# Designing a minibinder for an acyl carrier protein

The target is an acyl carrier protein from Streptomycetaceae.

Target sequence: MSDIRSFVIGIISEIVPSITEDVSDDLPLGPGGLELESLALVELLVQVEHEFGAKIADEDPAAQPDATLGQFVTAVERARDGAADEAAA

Starting binder: SPRLRRLKKQHEVFREMFSIFSRAFAEIPDDDPDAEYLRSKVRLTGNAIIEIRKKIAEAEAEEEAEEGQ

Here is the predicted structure of the unmutated complex.
Amino acid sequence: MSDIRSFVIGIISEIVPSITEDVSDDLPLGPGGLELESLALVELLVQVEHEFGAKIADEDPAAQPDATLGQFVTAVERARDGAADEAAA
Amino acid sequence: SPRLRRLKKQHEVFREMFSIFSRAFAEIPDDDPDAEYLRSKVRLTGNAIIEIRKKIAEAEAEEEAEEGQ
Repeated sequence: MSDIRSFVIGIISEIVPSITEDVSDDLPLGPGGLELESLALVELLVQVEHEFGAKIADEDPAAQPDATLGQFVTAVERARDGAADEAAA
Repeated sequence: SPRLRRLKKQHEVFREMFSIFSRAFAEIPDDDPDAEYLRSKVRLTGNAIIEIRKKIAEAEAEEEAEEGQ
């Protein structure tokens, strides 16, 4: 289990207490899945960006309500890896 | 109330993020590649604060109305 996924689930569980690490990565972040409202999505995004040094544009498809948990986590992983590569150069 | 407590927690998160992004934006030159990213995040978090304050005020007014009955 990735440290990014665990951190993300930690934030989401504070917003929606029924959410645990058992949740499917295929659930959308918003309606029909985790049910995060727009403010909750932004709340999640900015905290994750700060925690992992990842830069994710507000309009990124992976940060939209119809993106899945798995897609969001993958986008954070890629953004963190991109930042780490830039720092090493 | 659980709703009001959650809104106030959310408000604190966005105030902290707004401060962090604003400080970072102020520290870079205008032509830095990160300038547009940081400006967007400052705007995003600032707008969120305004919206949350409105929701907090509405929630507090609803609780006062119920207590006044």

All structures and effects on binding here are computed, judged from a predicted interface rather than measured.

## The binder's helices along target Leu39 and Glu43

If Arg6His, Lys41Ser and Ala48Glu are built into the starting binder, the target is predicted to find it a far looser partner. The variant has no reliable pose, so we can only read the parent, the best design so far. There, binder Arg6 forms a salt bridge with target Glu43, while binder Lys41 pairs with target Glu49 and Asp58 and hydrogen-bonds to the backbone of target Ile56. Removing two positive charges and adding a negative one probably suits this acidic surface poorly.

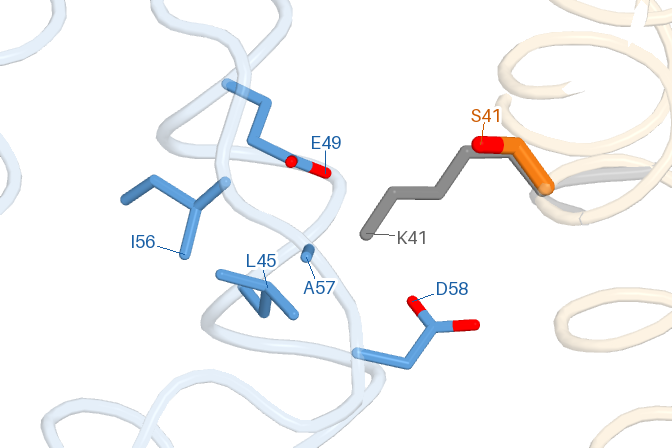
Lys41Ser laid onto the parent's pose, with the old side chain gray, the new one orange, and target residues including Glu49, Ile56 and Asp58 blue. Each close-up shows one of several predicted models, with close polar atoms joined by dashes; the text counts only contacts that most of the models share.

For Ala48Asn, the model returns greatly impaired binding. The alanine, on the binder's second helix, only grazes target Leu39, whereas asparagine packs against it. Extra contact need not help: a polar amide pressed against a leucine may give up water without finding a hydrogen-bond partner.

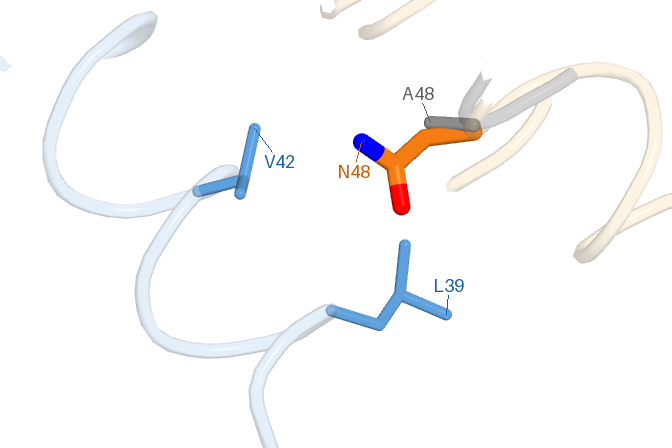
Ala48Asn beside target Leu39 and Val42.

Taken alone, Val13Ile is expected to bind about as tightly as the parent. This first-helix valine rests on target Gln47, and isoleucine keeps that contact while also reaching target Glu43. The extra carbon seems to fit without adding much, and the starting binder remains the parent.

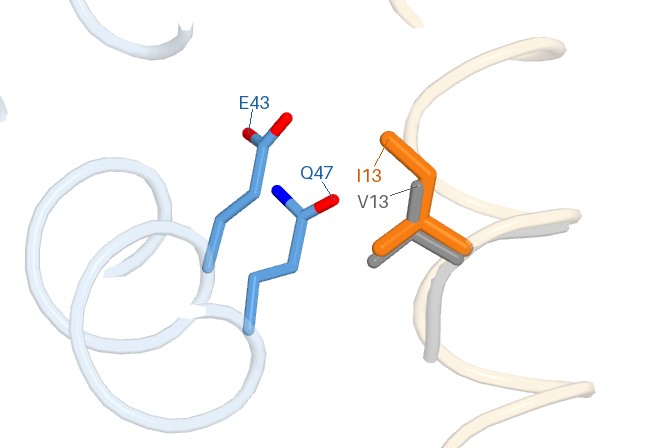
Val13Ile with target Glu43 and Gln47.

Ile52Val appears to improve predicted binding. Isoleucine on the second helix packs against target Leu39, while the shorter valine just brushes it. Together with the result at binder position 48, this suggests that room around that leucine is limited. The design with Val52 becomes the parent.

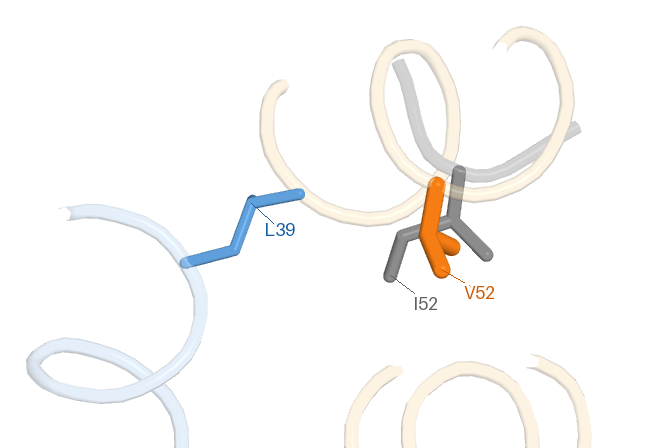
Ile52Val next to target Leu39.

With Gln10Met, Phe14Leu and Ile56Val, modelled recognition of the target is far poorer than in the parent, and no dependable pose emerges. In the parent, binder Gln10 hydrogen-bonds to target Glu43, binder Phe14 covers target Leu39, Val42 and Glu43, and binder Ile56 makes no steady contact. Losing the broad aromatic ring is a plausible cause, though this design does not isolate it.

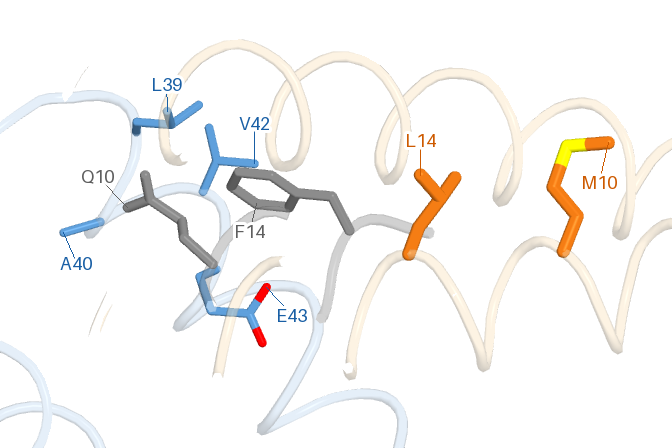
Phe14Leu and Gln10Met with target Leu39, Ala40, Val42 and Glu43.

If Phe14Asn and Val52Trp go in together, the target should find a much looser partner, by the model's prediction. The binder can no longer be placed with confidence. A small polar group replaces the ring lying on target Leu39, Val42 and Glu43, and a bulky tryptophan goes where trimming has just helped. Lost hydrophobic packing, crowding or both could be responsible.

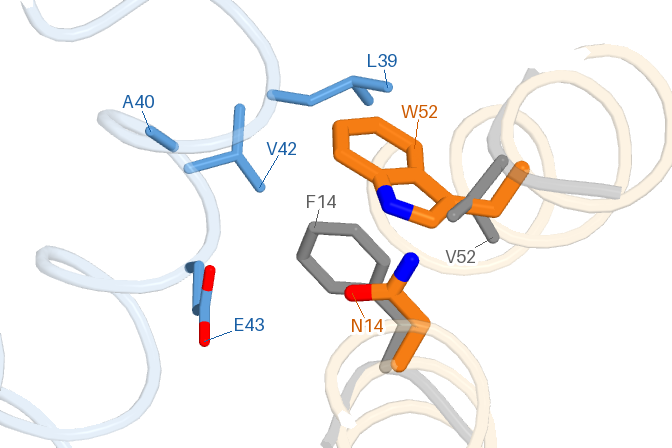
Phe14Asn and Val52Trp laid onto the parent's pose, near target Leu39, Val42 and Glu43.

## Around target Glu49, Glu14 and Leu39

The computed result for Ile20Lys with Lys41Val is severely impaired binding. Binder Ile20 packs against target His50, which the new lysine hardly reaches. Valine at 41 gives up the salt bridges to target Glu49 and Asp58 and the backbone bond to target Ile56. Binder Tyr37 also loses its hydrogen bond to target Glu49, and binder Val13 leaves target Gln47. Dismantling this polar network probably outweighs a new contact between binder Arg6 and target Glu14.

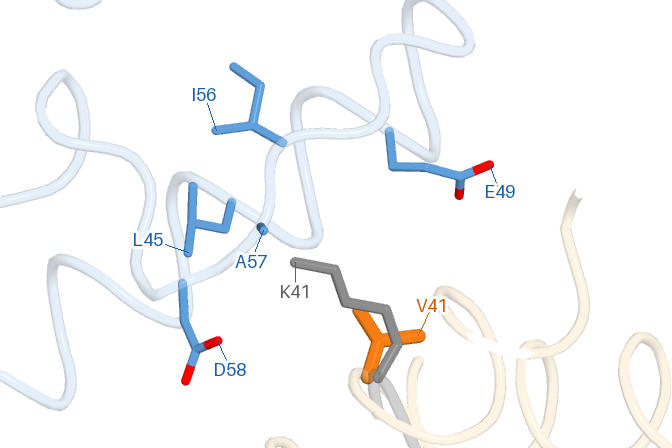
Lys41Val facing target Glu49, Ile56 and Asp58.

Taken together, Gln10Met, His11Lys and Gly68Asn are predicted to give tighter binding than the parent. Binder Met10 trades glutamine's hydrogen bond to target Glu43 for hydrophobic packing on target Leu39; positions 11 and 68 have no steady contact before or after. Binder Arg6 gains packing and a salt bridge with target Glu14, and binder Phe14 extends to target Val46. Meanwhile, binder Ile20, Phe21 and Asp34 lose their hold on target His50, Val46 and Lys55, respectively.

Methionine is the most direct explanation, but the credit cannot be divided. Its presence here does make it a less likely culprit in the earlier design with Phe14Leu. All three changes carry forward.

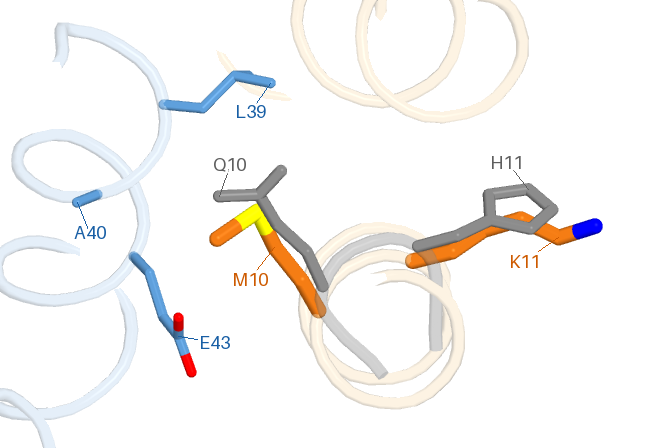
Gln10Met and His11Lys, shown with target Leu39, Ala40 and Glu43.

Tyr37Phe appears to weaken modelled binding sharply, leaving no trustworthy pose. The second-helix tyrosine lies against target Glu49 and Lys55 and hydrogen-bonds to that glutamate. Phenylalanine keeps the ring and removes only the hydroxyl, so this is good evidence that the hydrogen bond matters.

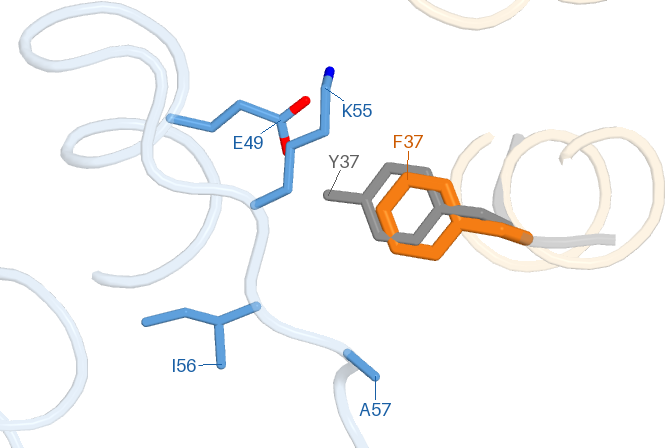
Tyr37Phe laid onto the parent's pose, beside target Glu49 and Lys55.

In the design with Val13Ile, Phe18His and Phe25Leu, predicted recognition is poorer than in the parent. Binder Ile13 again touches target Glu43 and Gln47, and positions 18 and 25 make no steady target contact in either form. Elsewhere, binder Phe21, Asp34 and Lys41 pick up contacts, while Arg6 lets go of target Glu14 and Phe14 of target Val46. Since Val13Ile is neutral in the starting binder, the two phenylalanines may matter indirectly, perhaps by holding the helices in register.

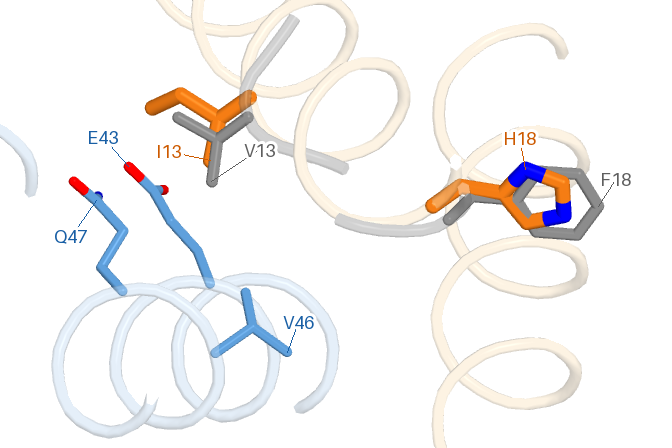
Val13Ile and Phe18His, shown with target Glu43, Val46 and Gln47.

## The second helix, from target Leu39 to Asp58

Put Tyr37Asn, Glu51Asp and Lys55His into the binder, and it is expected to be a far looser partner, with no reliable pose. Asparagine probably cannot match the tyrosine's reach to target Glu49 and Lys55. In the parent, binder Glu51 and the binder's own Lys55 both lean on target Leu39, and that lysine pairs with target Glu37. Both ends of the helix's contact surface are therefore altered at once.

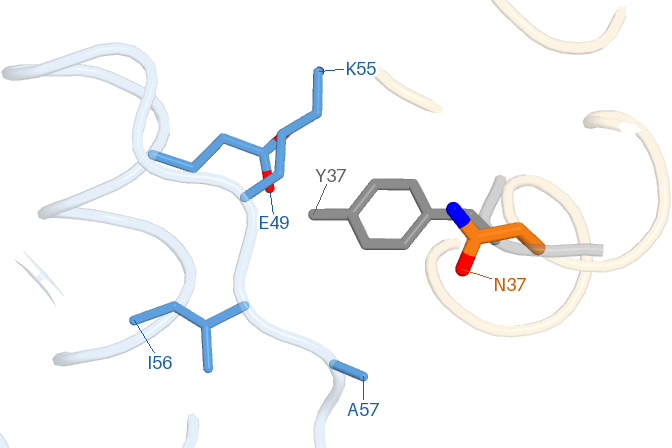
Tyr37Asn laid onto the parent's pose, near target Glu49, Lys55 and Ile56.

For Lys9Arg, Leu44Tyr and Ala48Pro, the model gives much weaker binding and cannot settle on a complex. Arginine could in principle preserve binder Lys9's salt bridge to target Glu14. The other changes look harsher: tyrosine adds bulk where binder Leu44 meets target Val42 and Asp58, and proline is likely to distort the helix beside target Leu39 and Val42.

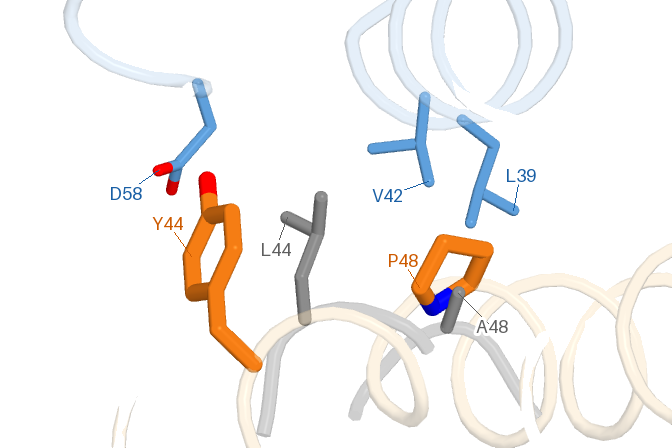
Leu44Tyr and Ala48Pro laid onto the parent's pose, with target Leu39, Val42 and Asp58.

On its own, Glu62Ala is predicted to bind about as well as the parent. Neither side chain makes steady contact with the target from this position late in the second helix. Binder Tyr37 gains a hydrogen bond to the backbone of target Ile56 without evident benefit, and the change is not kept.

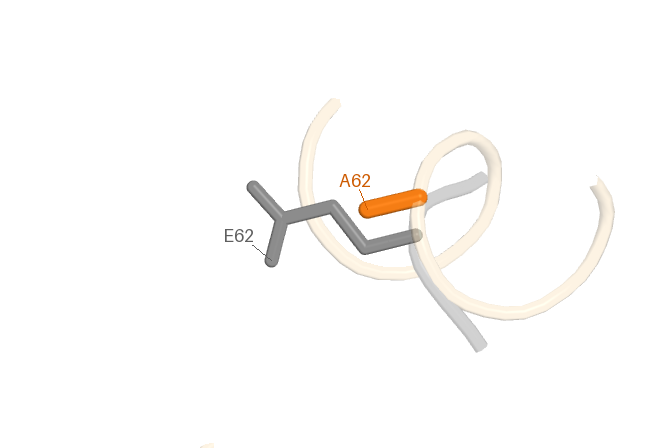
Glu62Ala, with no target residue close enough to draw.

Val13Lys with Tyr37Glu appears to impair computed binding greatly. Binder Lys13 still rests on target Gln47, but the new glutamate loses the tyrosine's hydrogen bond and packing with target Glu49 and only skims target Lys55. Binder Ser40 also loses its bond to target Asp58, although binder Lys41 and Val52 gain contacts. As with the other replacements at 37, the missing tyrosine is the likely problem, perhaps compounded by repulsion from target Glu49.

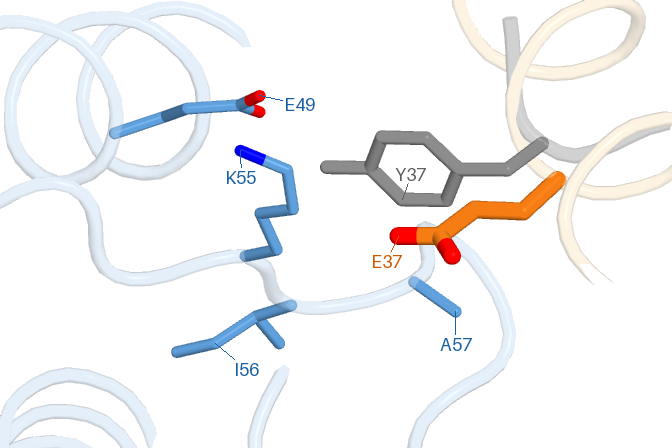
Tyr37Glu near target Glu49 and Lys55.

With Glu16Asp and Leu44Val, predicted recognition improves over the parent. Binder Glu16 has only a glancing contact with target His50, and aspartate has no steady one. Binder Val44 keeps leucine's packing on target Val42 and Asp58. Binder Phe21 regains target Val46, and target Asp58 exchanges a hydrogen bond from binder Ser40 for a salt bridge with binder Lys41. The smaller valine may let the helices seat better, although Asp16 could contribute. Both changes pass into the new parent.

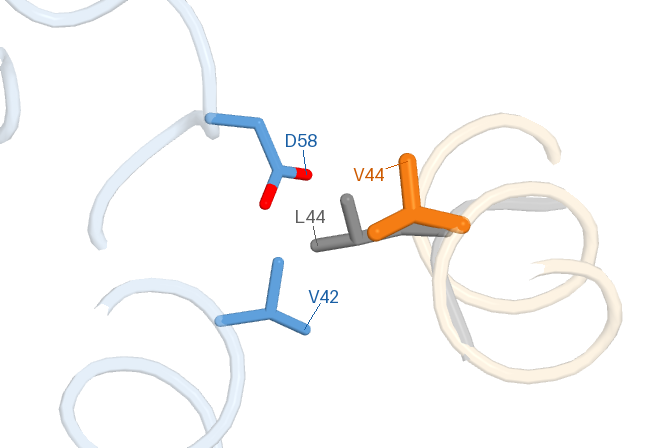
Leu44Val against target Val42 and Asp58.

If Val44Met is then introduced, the target is predicted to find a looser partner. Methionine touches the same target residues, Val42 and Asp58, but binder Phe21 leaves target Val46 and binder Ser40 recovers its bond to Asp58. This partly reverses the previous rearrangement and supports a preference for a compact side chain. Val44 stays.

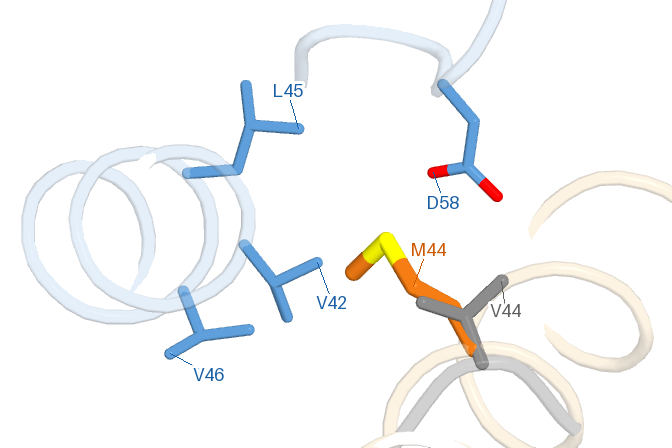
Val44Met among target Val42, Leu45, Val46 and Asp58.

## The first helix over target Val46 and His50

The prediction for Val13Ile with Met17Phe is strongly impaired binding, without a dependable pose. In the parent, binder Val13 sits on target Gln47 and binder Met17 lies across target Val46 and His50. Given the earlier tolerance of Val13Ile, suspicion falls on the rigid phenyl ring, which may not fit where a flexible methionine does.

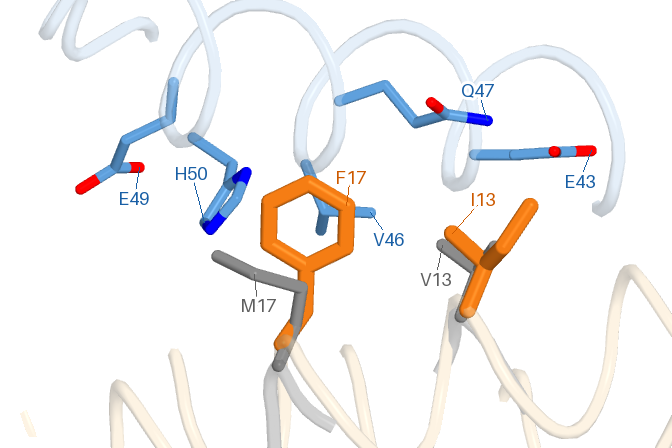
Val13Ile and Met17Phe laid onto the parent's pose, near target Val46, Gln47 and His50.

Combined, Arg6Trp, Met17Lys and Ile20Leu are expected to bind far less tightly than the parent. Binder Trp6 keeps contact with target Ile15 and hydrogen-bonds to target Glu43, but forfeits arginine's salt bridges to target Glu14 and Glu43. Binder Lys17 holds target Val46 but not His50, and Leu20 loses even isoleucine's faint touch on that histidine. Binder Val13 and Phe14 also slip off target Gln47 and Val46, respectively. Lost charge pairing and poorer hydrophobic packing may both contribute.

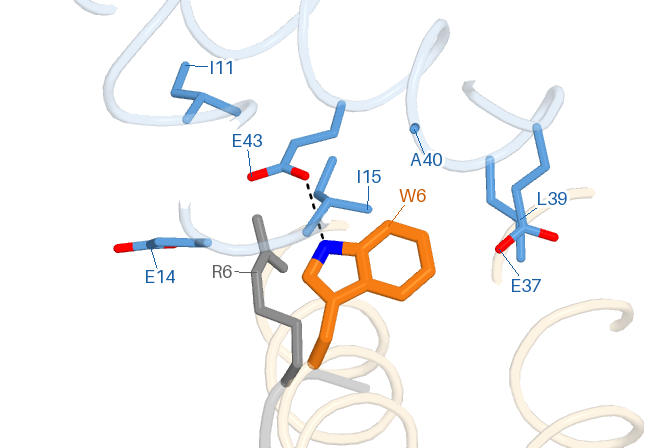
Arg6Trp with target Glu14, Ile15 and Glu43.

## The interface as a whole

The best design carries Gln10Met, His11Lys, Glu16Asp, Leu44Val, Ile52Val and Gly68Asn. It is predicted to bind far better than the starting binder, and its interface is modelled with confidence.

Final sequence: SPRLRRLKKMKEVFRDMFSIFSRAFAEIPDDDPDAEYLRSKVRVTGNAIIEVRKKIAEAEAEEEAEENQ

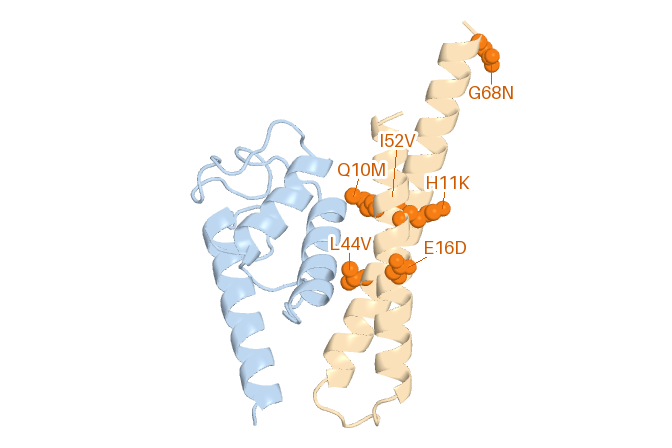
The final complex, with the target pale blue, the binder pale orange, and side chains that differ from the start as orange spheres.

The predictions favor a binder that covers the hydrophobic strip of target Leu39, Val42 and Val46 without crowding it. On the first helix, that means an aromatic Phe14 and a flexible Met17, supported by Met10 and Phe21, though none of these is tested in isolation. On the second, it means compact residues: Val44, Ala48 and Val52 each do better than a larger residue in a single-change comparison.

Around that strip, the predictions favor partners for the target's acids: positive side chains at binder positions 6 and 9 for target Glu14, with Arg6 also reaching target Glu43, and a lysine at 41 for target Asp58 and the Ile56 backbone. The clearest polar requirement is binder Tyr37, with its hydroxyl directed at target Glu49. The models argue against removing that hydroxyl or the charges at 6 and 41, adding bulk at 44 or 52, and putting a polar residue or proline at 48. Binder Phe18 and Phe25 also seem worth keeping, even though neither makes steady contact with the target.